Fitting a minibinder to a cyanobacterial methyltransferase domain

A surface that mixes greasy side chains with charged ones poses a chemical problem: a binder has to cover the former without cutting the latter off from water or a partner. This site, on a methyltransferase type 11 domain-containing protein from Cyanobacteriota, set aromatic rings and leucines among arginines and an aspartate.

The target sequence was: MAVLEDWQRSKLDPSDDALFYDYPRFVTHVDAGFIGQLTDLYRRYLQPQTRILDLMSSWVSHLPPEMDFAHVEGHGMNAQELAANPRLDHFFVQNLNQNPLLPFPDCTFDAALNAVSVQYLQQPEQVFAEVHRILKPQGLFIVSFSNRMFFQKAIQAWRDGSEAERVELVKRYFESVPGFEIVEVIQRPAPLGWLALLAGGDPFYAVVGRRTEA

The starting binder, a helical design of 91 residues, was: MTEEEKLEKNRELLKELAKAFDTLFELFKNEKIFKRKSGEELFDFYLSQLKVLYEDFLSKYGAEVNEKEALDIFFEKAKEHLKEIEEIKSQ

Predicted complex (target, then binder):
């Protein structure tokens, strides 16, 4: 089911995302506190010796360093960034806004992950439906975000939302796909003001969905 | 590249950075969320975006630009824009 109107899918910079991401960026876009919370969340939900898709990934996946997986597949827009990620066993480059279809059979992965990137999806309904398809029954889709974004590349619906409204938007993405159930919603806002600039207190939000047996 | 060419390149990059910060601020002021939220709610959102822009600039131009001067511009613009947000929202 559609969650977004066409105008809500728009970006301030409508140029090809491939051009924007052609330049490799070897930085983390969230602080160490956010990263610790994300890694702890992954530790709670992920299992050793499972198959993981790290969707819209980069040079680091924030996976628990002590946990070994059967396979970690990376996706993103920049091959140089992905090649530098030591946790990936394989990766592929694909613009999900041009082609939301994932190149995997049904029921391939035990979990799919999306960190600090859901705000850039112009066709989230189709991407979430594809993630559902490629997950095994009871497989998890873990979506996390802060309040940071490349402003010109985030969709209108995201730029216009409060942090709480962004959480609700991601919940609606899951709800648009029959056979996802939301199993946890995490909302850890940060203090406002100059202290956030100096102290690096990025807020942490996550929505964990599970593919039901449907 | 000569020292004079390096100085001119640095000056051009710093000018582009300052302009990019002002452009981001004008875009932000025109967003619906700017009208809907209080100054305090906007403060953290805007600083996060400004920081992302600054970090992206350094990832691209950090070897060519004087980083101390770029950091000075970042803080100067952050202070200027936050003060303007407070002024607009206190009216």
């Amino acid at each position: 089911m559609a969650v977004l109107e066409d105008w809500q899918r728009s970006k301030l910079d409508p140029s090809d995302d491939a051009l924007f991401y052609d330049y490799p960026r070897f930085v983390t876009h969230v602080d160490a506190g956010f990263i610790g919370q994300l890694t702890d969340l992954y530790r709670r939900y992920l299992q050793p010796q499972t198959r993981i898709l790290d969707l819209m990934s980069s040079w680091v996946s924030h996976l628990p360093p002590e946990m070994d997986f059967a396979h970690v597949e990376g996706h993103g827009m920049n091959a140089q960034e992905l090649a530098a990620n030591p946790r990936l066993d394989h990766f592929f480059v694909q613009n999900l806004n041009q082609n939301p279809l994932l190149p995997f059979p049904d029921c391939t992965f035990d979990a799919a992950l999306n960190a600090v990137s859901v705000q850039y999806l112009q066709q989230p309904e189709q991407v979430f439906a594809e993630v559902h398809r490629i997950l095994k029954p009871q497989g998890l889709f873990i979506v996390s975000f802060s309040n940071r974004m490349f402003f010109q590349k985030a969709i209108q619906a995201w730029r216009d939302g409060s942090e709480a409204e962004r959480v609700e938007l991601v919940k609606r993405y899951f709800e648009s796909v029959p056979g996802f159930e939301i199993v946890e919603v995490i909302q850890r806002p940060a203090p406002l003001g100059w202290l956030a600039l100096l102290a690096g207190g990025d807020p942490f939000y996550a929505v964990v969905g599970r593919r039901t047996e449907a | 590249m000569t020292e004079e060419e390096k100085l001119e390149k640095n000056r051009e990059l710093l000018k582009e950075l300052a302009k990019a910060f002002d452009t981001l601020f004008e875009l932000f002021k025109n967003e619906k969320i700017f009208k809907r939220k209080s100054g305090e709610e906007l403060f953290d959102f805007y600083l996060s975006q400004l920081k992302v822009l600054y970090e992206d600039f350094l990832s691209k131009y950090g070897a060519e630009v004087n980083e101390k001067e770029a950091l000075d511009i970042f803080f100067e613009k952050a202070k200027e824009h936050l003060k303007e947000i407070e002024e607009i929202k206190s009216q």

Every effect reported here rests on a structure prediction model's score for the interface, so structures and outcomes alike were computed, not measured. Each trial mutated the best binder so far, called the reference.

Trial 1 changed lysine 60 to arginine, in helix 3, and came out level in the prediction. Both side chains lay against the target's Tyr23, and arginine also brought its positive charge near the target's Arg25, at no evident cost.

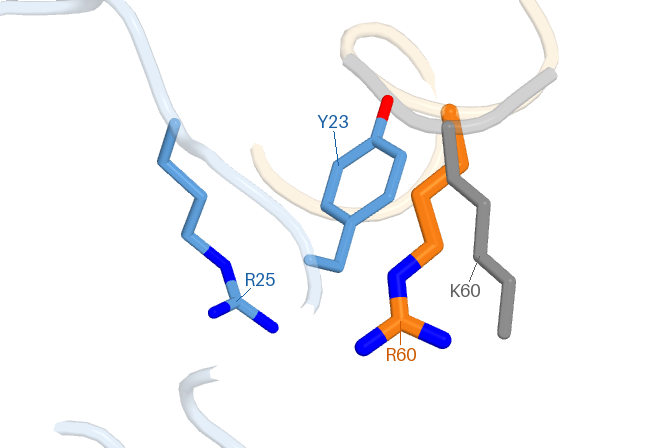
Lysine 60 to arginine, with the old side chain gray, the new one orange, and target residues Tyr23 and Arg25 blue. These views use one predicted model apiece and draw its polar contacts as dashes; only those that persist from model to model count as bonds in the text.

Trial 2, serine 59 to alanine, had a neutral predicted effect. The serine's backbone had hydrogen-bonded to the target's Tyr23, whereas alanine only grazed that residue and Val27. Elsewhere, binder Phe45 gained contact with target Arg166.

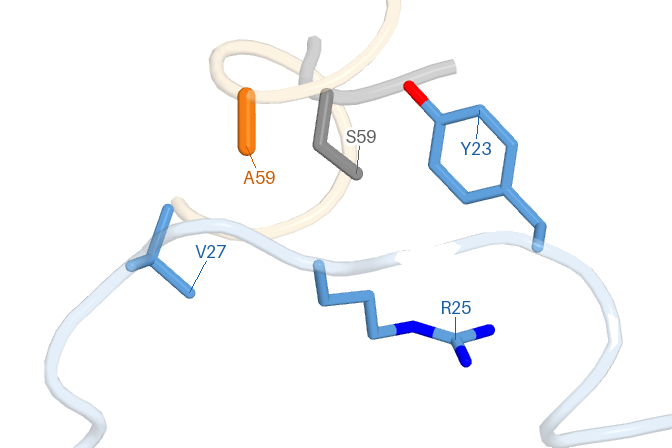
Serine 59 to alanine, with target Tyr23, Arg25 and Val27.

Trial 3 took glutamine 49 to alanine, also in helix 3, and tied with the reference. Glutamine had hydrogen-bonded to the backbone of target Asn147 and rested on Met149 and Phe151. Alanine kept only the Phe151 contact, suggesting that the hydrogen bond was dispensable.

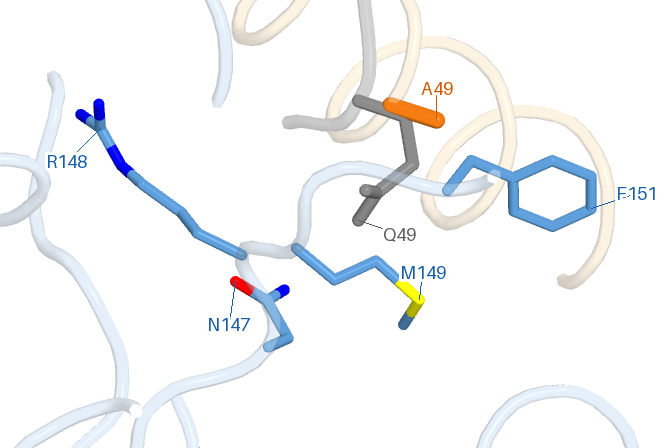
Glutamine 49 to alanine, with target Asn147, Arg148, Met149 and Phe151.

Trial 4, phenylalanine 28 to tryptophan in helix 1, was inferior by the score. Phenylalanine had sat against the target's Phe151, and the variant could not be placed reliably. The larger ring may not have fitted there.

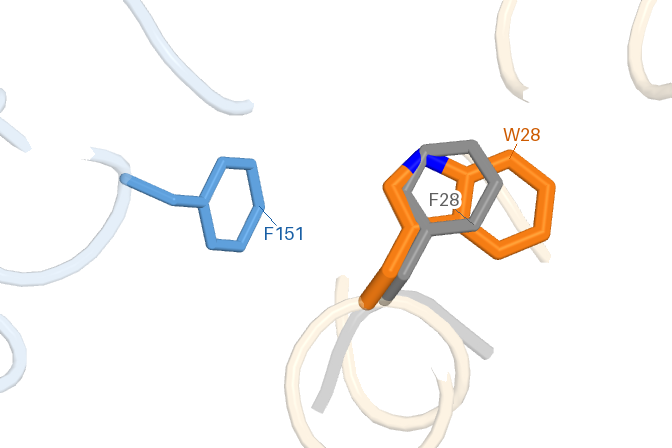
Phenylalanine 28 to tryptophan, with target Phe151.

Trial 5 combined leucine 27 to glycine, glutamate 31 to serine and glutamine 49 to asparagine, and came out behind in the prediction. Leucine had covered target Leu12 and Gln152, while the loop glutamate had touched target Phe151 and formed a salt bridge with Arg159. All three replacements were shorter and may have lost their reach, but the pose was uncertain and no single mutation could be blamed.

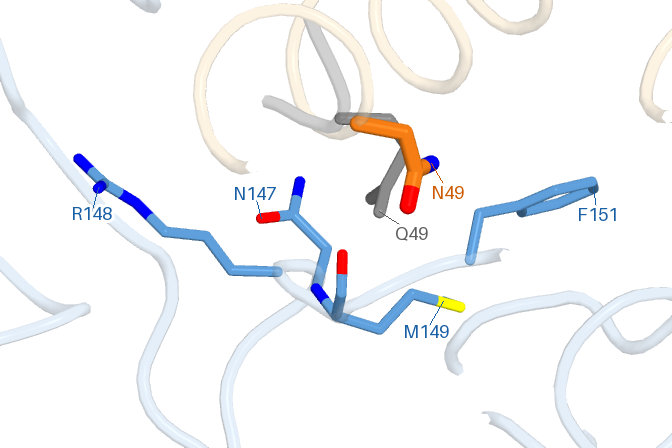
Glutamine 49 to asparagine, with target Asn147, Arg148, Met149 and Phe151.

Trial 6 changed lysine 37 to histidine and made no appreciable difference to the score. Either residue, sitting in a loop, merely brushed the target's Ser162. Binder Ile33 lost its contacts with target Asp160, which hinted that they mattered little.

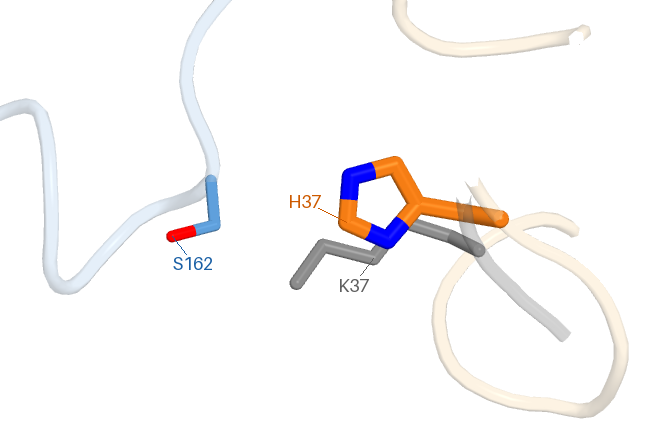
Lysine 37 to histidine, with target Ser162.

Trial 7 brought together leucine 47 to isoleucine, glutamine 49 to methionine and glutamate 55 to lysine, and the predicted effect was negative. In the reference, binder Leu47 met target Leu197, and binder Glu55 paired with target Arg148. Reversing that charge could have caused repulsion, but with three mutations and no dependable pose, the cause stayed open.

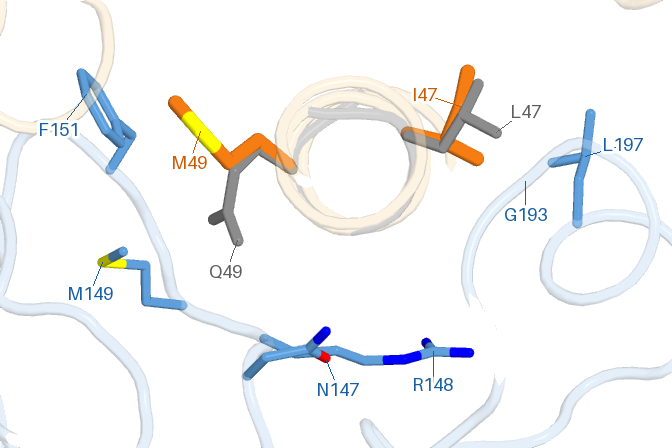
Glutamine 49 to methionine and leucine 47 to isoleucine, laid onto the reference pose, with target residues including Asn147, Met149, Phe151 and Leu197.

Trial 8, lysine 51 to glutamate in helix 3, finished about even in the prediction. It replaced a like-charge encounter with the target's Arg148 with a salt bridge. Perhaps the cost of drawing glutamate out of water offset the attraction. The starting design remained the reference.

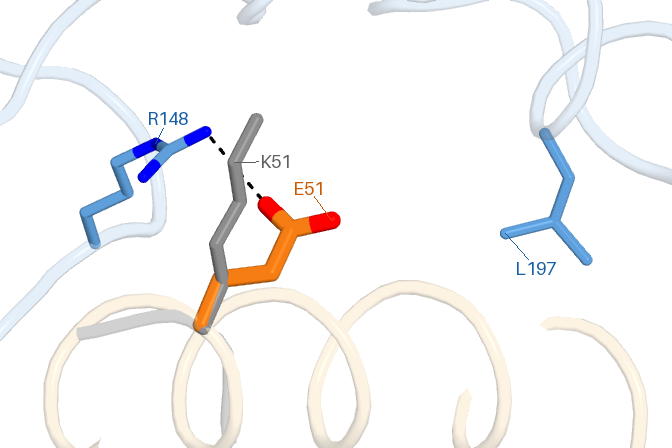
Lysine 51 to glutamate, with target Arg148 and Leu197.

Trial 9 combined isoleucine 33 to phenylalanine, serine 48 to glutamine and lysine 60 to arginine, and was far superior by the score. In helix 2, residue 33 traded its contacts with target Asp160 for packing against Phe151 and Arg159, both good partners for a flat ring. In helix 3, glutamine hydrogen-bonded to target Asn147, which serine had scarcely reached, while binder Gln49 gave up its own bond to that residue. Arg60 again lay on target Tyr23 and had been neutral alone, so the gain probably involved one or both of the other mutations. All three were carried forward in the new reference.

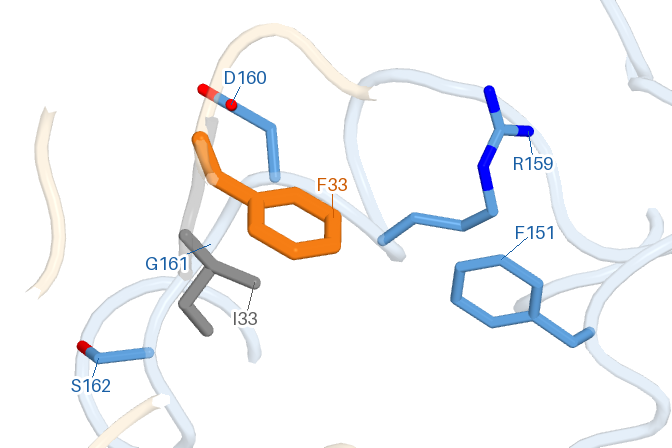
Isoleucine 33 to phenylalanine, with target residues including Phe151, Arg159 and Asp160.

Trial 10 changed leucine 27 to glycine, glutamate 31 to serine and leucine 47 to valine, and fell far behind in the prediction. The old side chains had engaged the target's Leu12, Phe151, Gln152, Arg159 and Trp194, and no trustworthy placement emerged without them. Lost packing, a lost salt bridge and helices weakened by glycine and valine were all plausible causes.

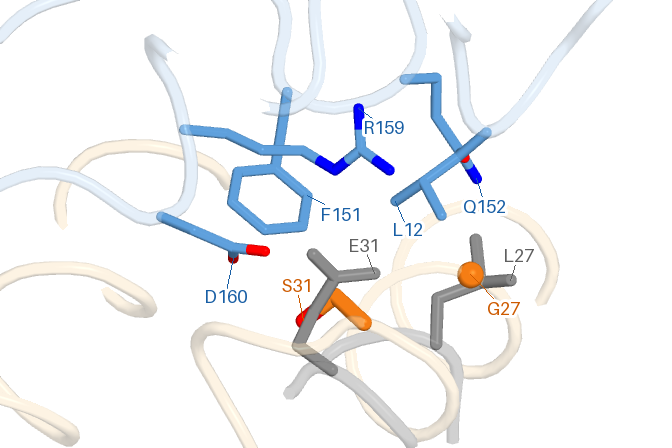
Glutamate 31 to serine and leucine 27 to glycine, with target Leu12, Phe151, Gln152, Arg159 and Asp160.

Trial 11, leucine 47 to proline, had a large negative predicted effect. Leucine had leaned on the target's Trp194, and the variant's position was unresolved. Proline lacks the backbone hydrogen that a helix needs, so it probably distorted helix 3, which carried much of the interface.

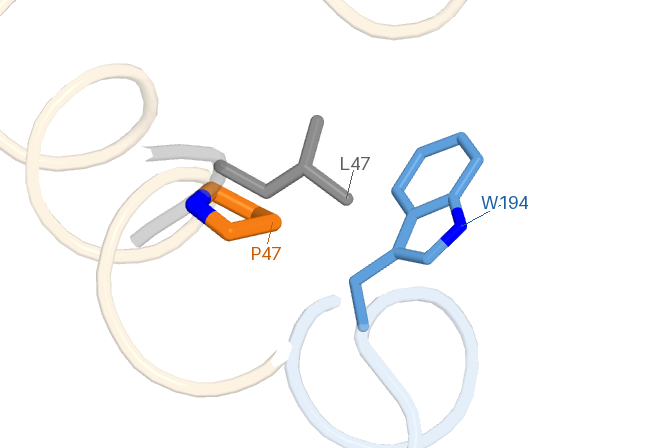
Leucine 47 to proline, with target Trp194.

Trial 12 joined arginine 36 to tryptophan with arginine 60 to valine and phenylalanine 75 to methionine, and was far inferior by the score. Binder Arg36 had held target Asp160 through a salt bridge and a hydrogen bond to its backbone. Binder Arg60 had rested on target Tyr23, and Phe75, in the binder's helix 4, on target Trp194. The pose was uncertain, and disturbing any of these contacts could have contributed.

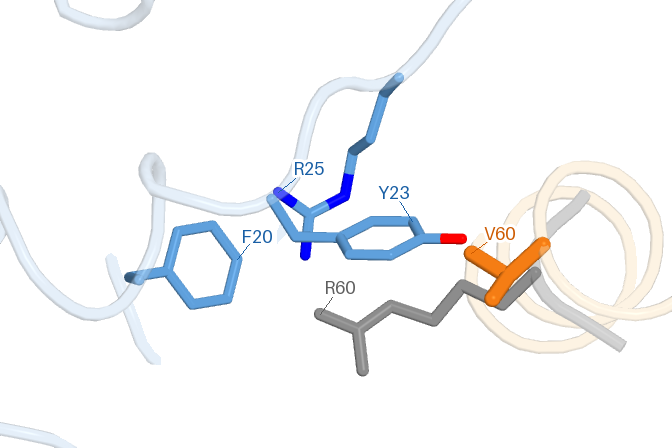
Arginine 60 to valine, with target Phe20, Tyr23 and Arg25.

Trial 13 changed lysine 51 to leucine and came out ahead in the prediction. Leucine kept the contact with target Leu197 and removed the positive charge beside Arg148. Glutamate had also relieved that repulsion without helping, so this position seemed to prefer a nonpolar side chain. The variant became the reference.

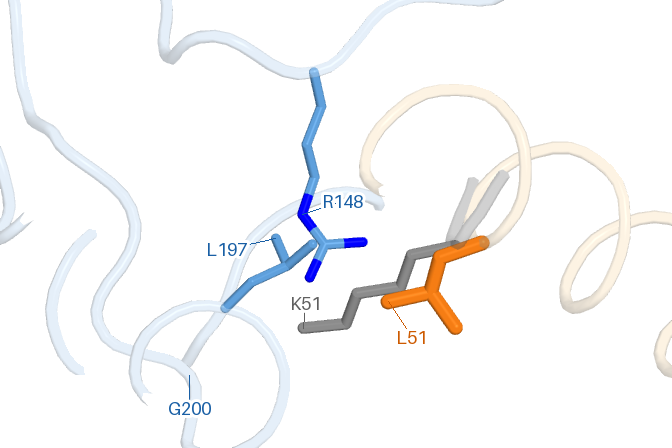
Lysine 51 to leucine, with target Arg148, Leu197 and Gly200.

Trial 14 took phenylalanine 33 to tryptophan, and the predicted effect was strongly negative. Tryptophan retained the packing on target Phe151 and Arg159, and added hydrogen bonds to Asp160 and the backbone of Arg159. However, binder Arg36 lost both of its links to Asp160, and binder Glu31 ended up near that same negative charge. The new bonds apparently did not repay what was displaced.

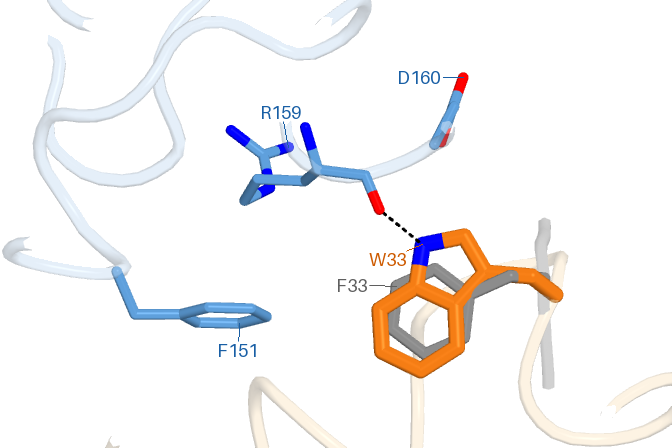
Phenylalanine 33 to tryptophan, with target Phe151, Arg159 and Asp160.

Trial 15 combined leucine 24 to methionine, leucine 47 to proline and aspartate 56 to threonine, and landed far behind in the prediction, without a reliable pose. Binder Leu24 had touched target Phe151, while binder Asp56 had paired with target Arg25 and lain against Phe150. The proline had caused a large drop alone, so little could be learned about the other two.

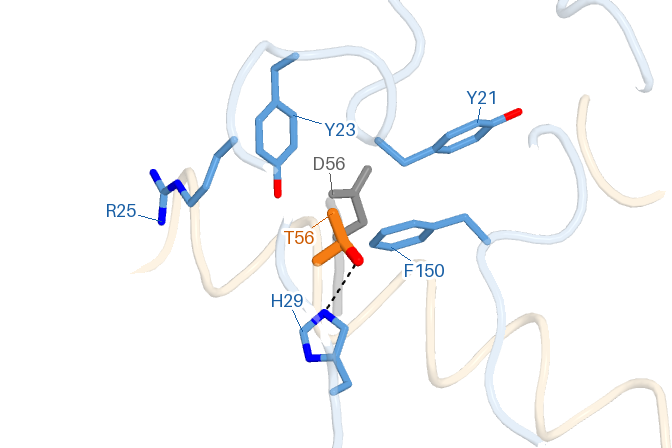
Aspartate 56 to threonine, with target residues including Tyr23, Arg25 and Phe150.

Trial 16, glutamate 55 to methionine in helix 3, was superior by the score and was kept. It surrendered the salt bridge with target Arg148 for only glancing contact with Arg148 and Leu197, so the local contacts did not explain the gain. A small shift of the binder may have helped: its Lys32 now met target Trp7, and its Asp44 and Gln48 met target Trp194, although Gln48 left Leu197.

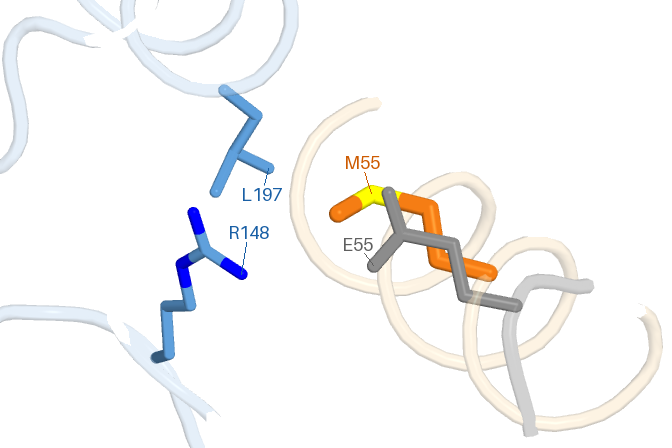
Glutamate 55 to methionine, with target Arg148 and Leu197.

That variant was the best design overall, far ahead of the start in the prediction and with a confidently modelled interface. It carried Phe33, Gln48, Leu51, Met55 and Arg60 as its new residues, and its sequence was: MTEEEKLEKNRELLKELAKAFDTLFELFKNEKFFKRKSGEELFDFYLQQLLVLYMDFLSRYGAEVNEKEALDIFFEKAKEHLKEIEEIKSQ

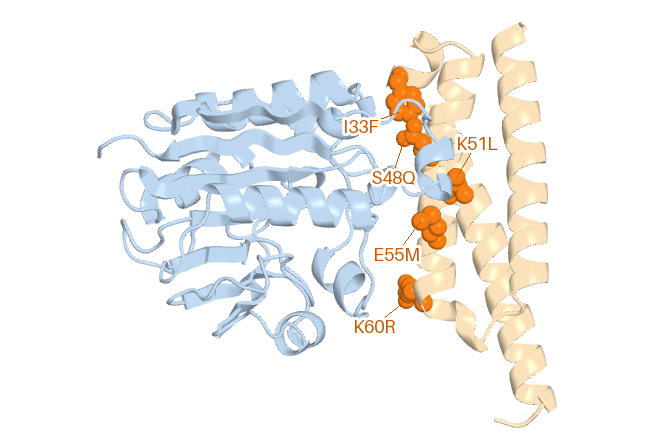
The whole final complex, with the target pale blue, the binder pale orange and the side chains that differ from the start as orange spheres.

The predictions favored a binder that covered two hydrophobic patches. Around the target's Phe151, the binder placed Leu24, Phe28, Phe33 and Phe45, with phenylalanine preferred to tryptophan at both 28 and 33. Against the target's Trp194, Leu197 and Leu198, it presented Asp44, Leu47, Gln48 and Leu51 along helix 3. Near target Arg148, nonpolar residues at binder positions 51 and 55 fared better than charged ones, even where a salt bridge was available.

The favored design also retained three salt bridges, from binder Glu31, Arg36 and Asp56 to target Arg159, Asp160 and Arg25 respectively, though none was tested alone. Binder positions 37, 49, 59 and 60 tolerated the single mutations tried. The predictions argued against proline at 47, against combinations that shortened both Leu27 and Glu31, and against adding hydrogen bonds at the expense of the binder's Arg36 pairing with the target's Asp160.